A tryptophan carried on a loop is the most distinctive residue at this site on the target, Group-specific protein. The site also includes several glutamates and an arginine.

Target sequence: MIKKHEIYKKDNWNMMTIEVQGKYIVLREISDQWGEETHTFLSRPALMHWANNRFPKVEFQNNEEEWHQLMAAFKEV

The starting design was a helical minibinder of 89 residues: NSARRGRNLTPRERRRARARKRELRNLFERAERRFNNLSAFDRRDVRELVQEALELVEELIEDEAYSEKMVRIFRRKRRKLRRMLAELQ

Backbone model:
């Protein structure tokens, strides 16, 4: 059974999900502006490194709760 | 040749094109987030980030590895980056 983790969902055209597929962590990012992209990670530390680069905490100073919710979702993977 | 945009790429070329698009997206979204919160950031640092994103997007617009659809997206982002840069000067 493949678990699907929703990192965020603004709407059906803008969302990010993660599925663990055996030893692979597969991140899919859907954007109506950028299209769909897929990223594959072999470890949770690699995923977390990517997540912190994609969502730098310093850029969420006016919405720290959003940043914490994003990171919590990544950590549940 | 625009008729061949995004076609006949080797696996290596395809990986590079995807990686560069991801880099542009990351730069653009970081620039936009900081631009929308200028009181929290040094204006010079934000301007440099916008300029970096502009340099990359100009390269990608001219790169035949990207489809016409993707280039239209890049041109829209370039326009937005130019507006940000103008306000930061």

All structures and binding outcomes here were predicted by computer, and none was measured.

At the start, binder L24, R25, F28 and K77 lay against that tryptophan, target W34. Charged side chains along binder helix 1 formed salt bridges with target E29, E37, R54 and E59. Every mutation below was made in the binder, and each variant was built on the running best and compared with it.

## Variant 1: I73V

I73V gave a better predicted binder and became the running best. In helix 3, isoleucine had rested against target Q33, which the shorter valine only grazed, while neighbouring binder F74 gained contact with target W34. Removing a methyl group may have let the helix settle against the tryptophan.

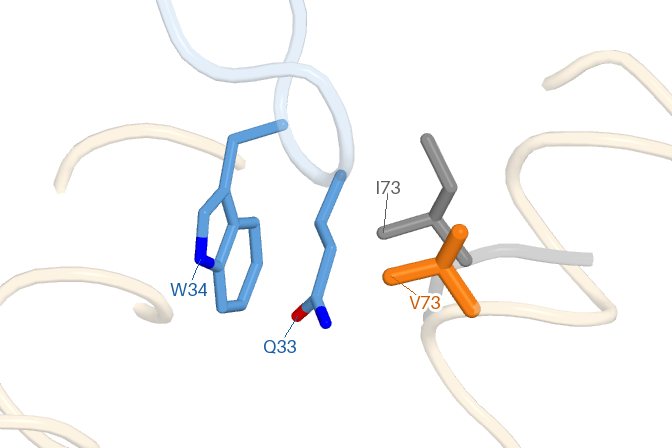
I73V beside target Q33 and W34, with the old side chain gray, the new one orange and target residues blue. Each close-up shows one of several predicted models, with close polar atoms joined by dashes; only those that persist from model to model count as bonds in the text.

## Variant 2: R83E

R83E left predicted binding about the same and was not kept. Neither side chain at this helix 3 position made lasting contact with the target, probably explaining why even a charge reversal mattered little.

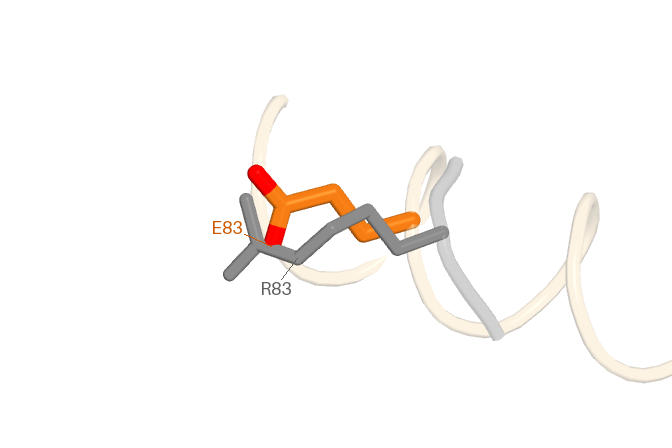
R83E, with no target residue near enough to draw.

## Variant 3: A40H+K77A

A40H+K77A made a poorer predicted binder and was dropped. The loop histidine made fuller contact than alanine, reaching target Q61 and N62. In helix 3, A77 still touched target W34 but lost lysine's hydrogen bond to target Q33. That loss may have outweighed the gains, though neither mutation was tested alone.

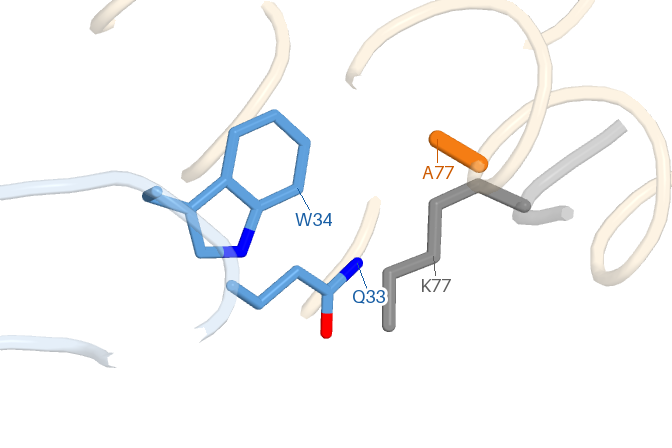
K77A beside target Q33 and W34.

## Variant 4: R25K+R34N

With R25K+R34N, both in helix 1, the design was a far poorer predicted binder. K25 preserved the salt bridge to target E29 but no longer packed against it. Neutral N34 gave up the salt bridge to target E59, and binder R33 lost its hydrogen bond to the backbone of target R54. Either mutation could have been responsible.

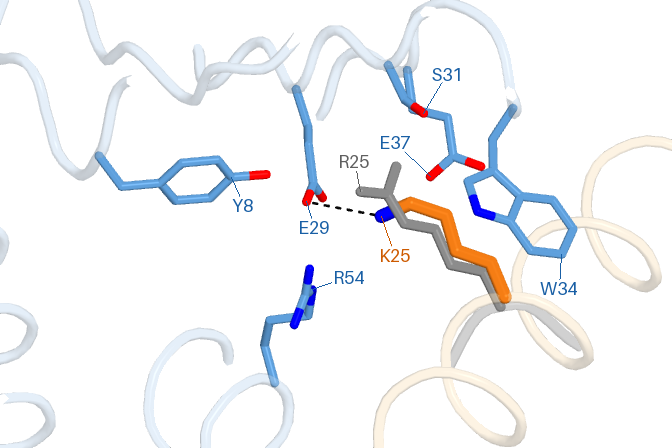
R25K among target residues including E29, W34 and R54.

## Variant 5: K21N+R30P+N37H

K21N+R30P+N37H produced a much poorer predicted binder. Previously, K21 had bonded to the backbone of target W34 and paired with target E37, R30 had paired with target E59, and N37 had touched target N62. The variant could not be placed reliably, so its contacts were unknown. Proline within helix 1 was a plausible culprit, since it disrupts helical hydrogen bonding.

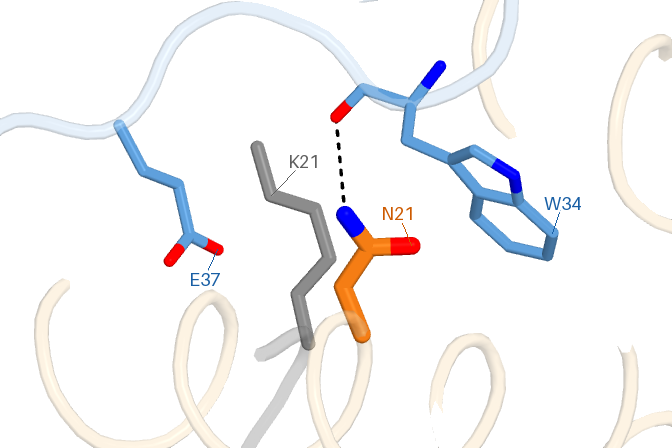
K21N with target W34 and E37.

## Variant 6: R22E+R25K

R22E+R25K was a poorer predicted binder than the running best. In helix 1, R22 had formed a salt bridge with target E37, whereas glutamate put negative charge near both target E29 and E37. Repulsion probably contributed, although K25 also lost arginine's packing against target E29.

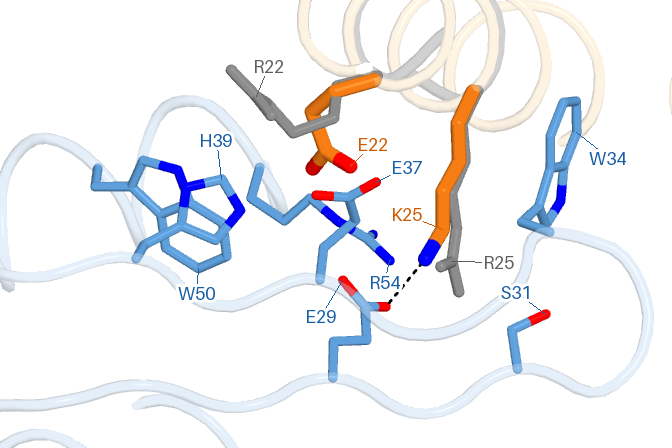
R22E+R25K near target E29, W34, E37 and H39.

## Variant 7: N36A+R76E

A better predicted binder came from N36A+R76E, and both mutations were carried forward. Position 36 in helix 1 had no stable target contact before or after, while E76 in helix 3 just brushed target Q33, which arginine had not steadily reached. Binder N37 gained a hydrogen bond to target N62. These small shifts did not reveal which mutation helped.

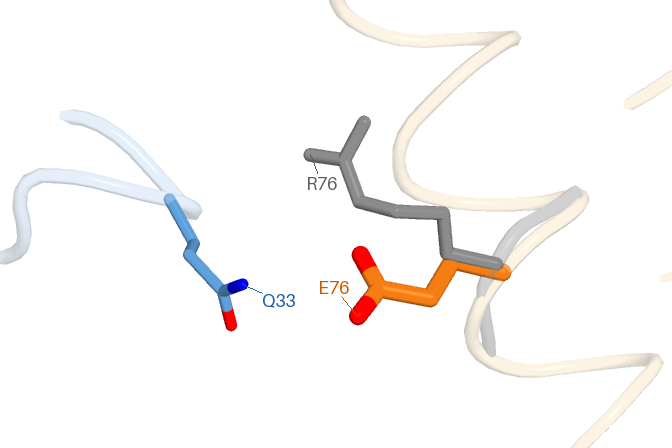
R76E beside target Q33.

## Variant 8: A36N+V73I

A36N+V73I, which restored two starting residues, yielded a poorer predicted binder. Position 36 still lacked a steady partner, and isoleucine lay against target Q33 as valine did in the running best, but binder N37 lost its packing against target N62. The result agreed with the earlier preference for valine without isolating it.

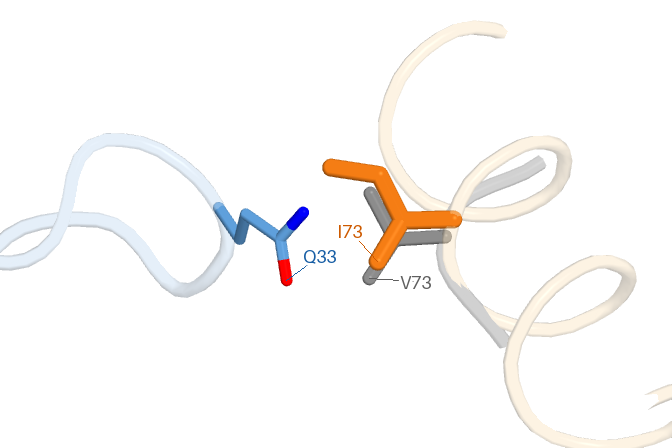
V73I beside target Q33.

## Variant 9: R25K+F41S

R25K+F41S was a far poorer predicted binder. Lysine lacked arginine's hydrogen bond to target Y8 in this comparison. In the binder loop, F41 had covered target V58 and E59, and small, polar serine abandoned that patch. Salt bridges from binder K21 and R34 also disappeared, suggesting a disturbance along helix 1.

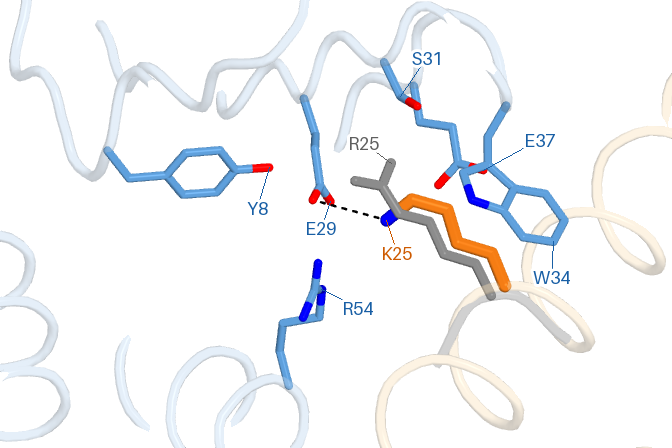
R25K near target Y8, E29, W34 and R54.

## Variant 10: M70F

M70F made the design a better predicted binder and joined the running best. Both side chains packed against target W34 from helix 3, so the gain involved no new partner. A rigid aromatic ring may simply have fitted the tryptophan better than flexible methionine.

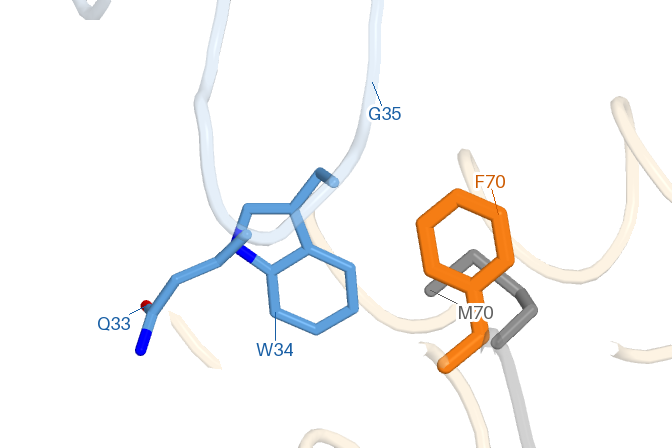
M70F beside target Q33, W34 and G35.

## Variant 11: N26Q+V57A+E58D

N26Q+V57A+E58D gave a better predicted binder, and all three mutations were retained. In helix 1, position 26 lost a glancing contact with target R54. Positions 57 and 58 in helix 2 had no persistent target contact in either form. The contacts did not explain this improvement.

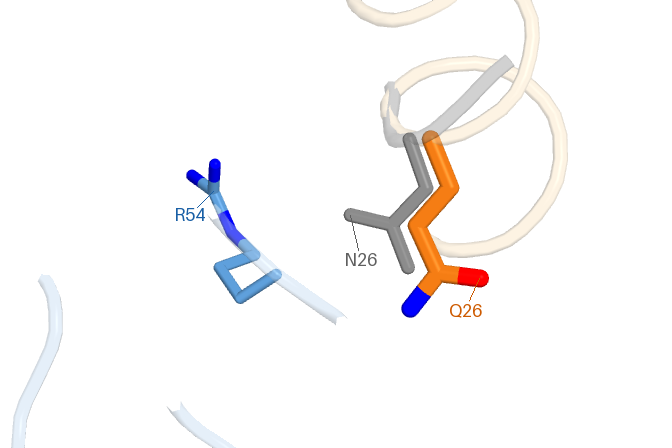
N26Q near target R54.

## Variant 12: V73Y

V73Y resulted in a much poorer predicted binder. Tyrosine kept valine's contacts with target Q33 and W34 and added target G35. However, hydrogen bonds vanished between binder K69 and the backbone of target D32, and between binder E76 and target Q33. The bulky ring probably shifted helix 3 against this loop, consistent with valine also outperforming the larger isoleucine.

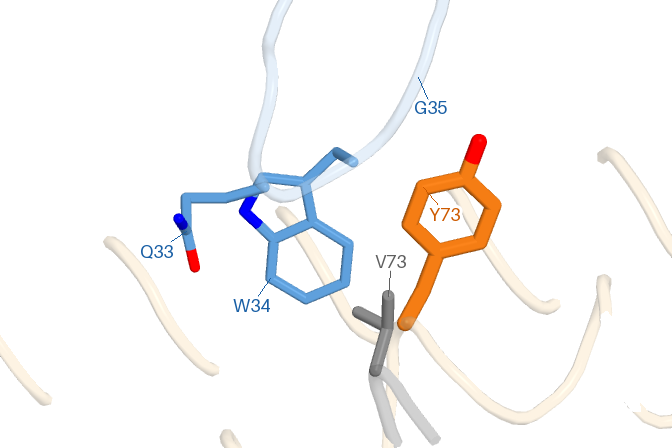
V73Y by target Q33, W34 and G35, with the old binder overlaid on the new pose.

## Variant 13: R25L

R25L alone made a far poorer predicted binder. Arginine had both lain against target W34 and formed a salt bridge with target E29. No dependable arrangement emerged for the variant, but leucine cannot supply that charge, suggesting that hydrophobic bulk was insufficient here.

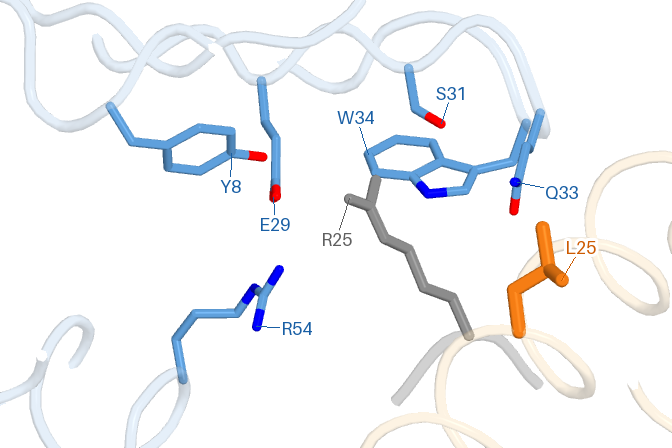
R25L with target residues including E29, W34 and R54.

## Variant 14: R33H+F41V+F74Y

The R33H+F41V+F74Y variant was a much poorer predicted binder. R33 had paired with target E59, packed against target F60 and bonded to the backbone of target R54. Histidine offered only a hydrogen bond to the backbone of target E59. V41 lost phenylalanine's hold on target V58 and E59, while Y74 still met target W34. The losses pointed toward positions 33 and 41 without clearing position 74.

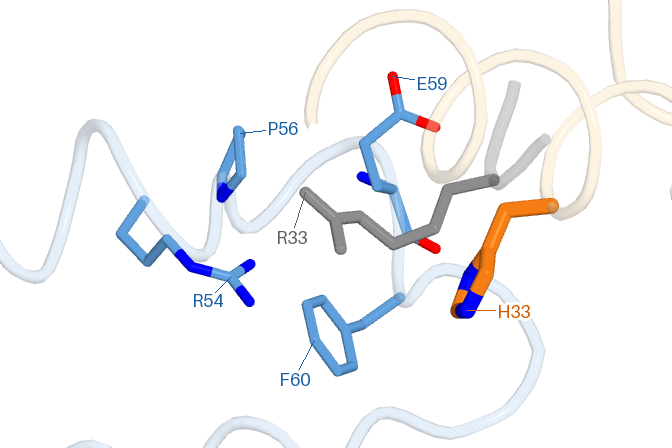
R33H among target R54, P56, E59 and F60.

## Variant 15: R34H+A40Q

A poorer predicted binder followed from R34H+A40Q. Histidine still touched target E59 but replaced the salt bridge with a hydrogen bond, while Q40 made fuller contact with target Q61. Histidine is mostly uncharged at neutral pH, so the missing charge pair was a likely cost, as it may have been with asparagine.

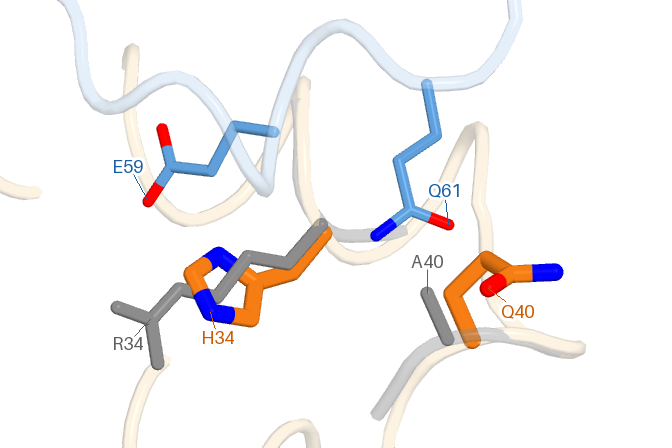
R34H+A40Q beside target E59 and Q61.

## Variant 16: F74N

F74N left the design a far poorer predicted binder. Phenylalanine had packed against target W34, whereas asparagine found no steady partner. Although binder F28 gained contact with the tryptophan, binder K21, K69 and E76 all lost hydrogen bonds to its loop. The ring therefore seemed to support the surrounding polar contacts too.

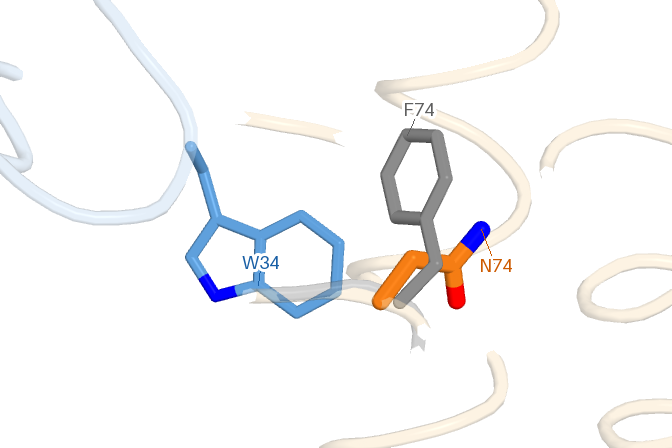
F74N beside target W34.

## The final design

The overall best was variant 11, a far better predicted binder than the start. It carried N26Q+N36A+V57A+E58D+M70F+I73V+R76E.

Final sequence: NSARRGRNLTPRERRRARARKRELRQLFERAERRFANLSAFDRRDVRELVQEALELADELIEDEAYSEKFVRVFREKRRKLRRMLAELQ

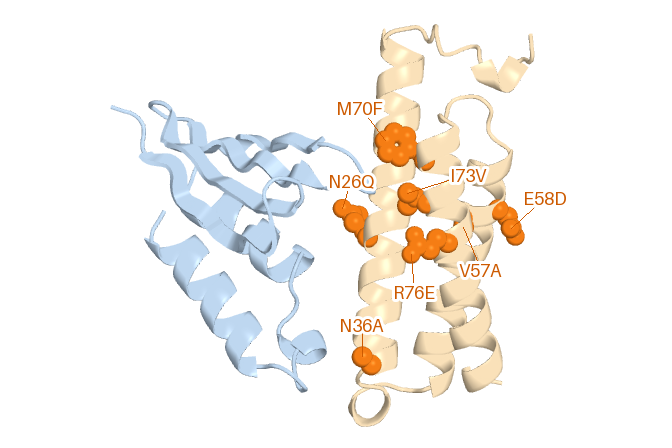
The final complex, with the target pale blue, the binder pale orange and side chains that differ from the start as orange spheres.

The predictions favored a close-fitting nonpolar surround for target W34: phenylalanines at binder positions 70 and 74 and a small valine at 73, alongside L24. At its rim, binder K21, K69, E76 and K77 supplied hydrogen bonds to the target loop from D32 to W34.

Along helix 1, they favored arginines facing the target's glutamates: binder R22 toward target E37, binder R25 toward target E29, and binder R33 and R34 toward target E59. Binder F41 added a large hydrophobic side chain against target V58. Of these positions, only 25 was mutated alone, so the other preferences were less certain.

The changes to avoid, by these predictions, were extra bulk at binder position 73, a small polar residue at 74 and loss of charge at 25. Combined mutations also cautioned against an acid at 22, lysine at 25, proline within helix 1 and smaller side chains at 41 or 77.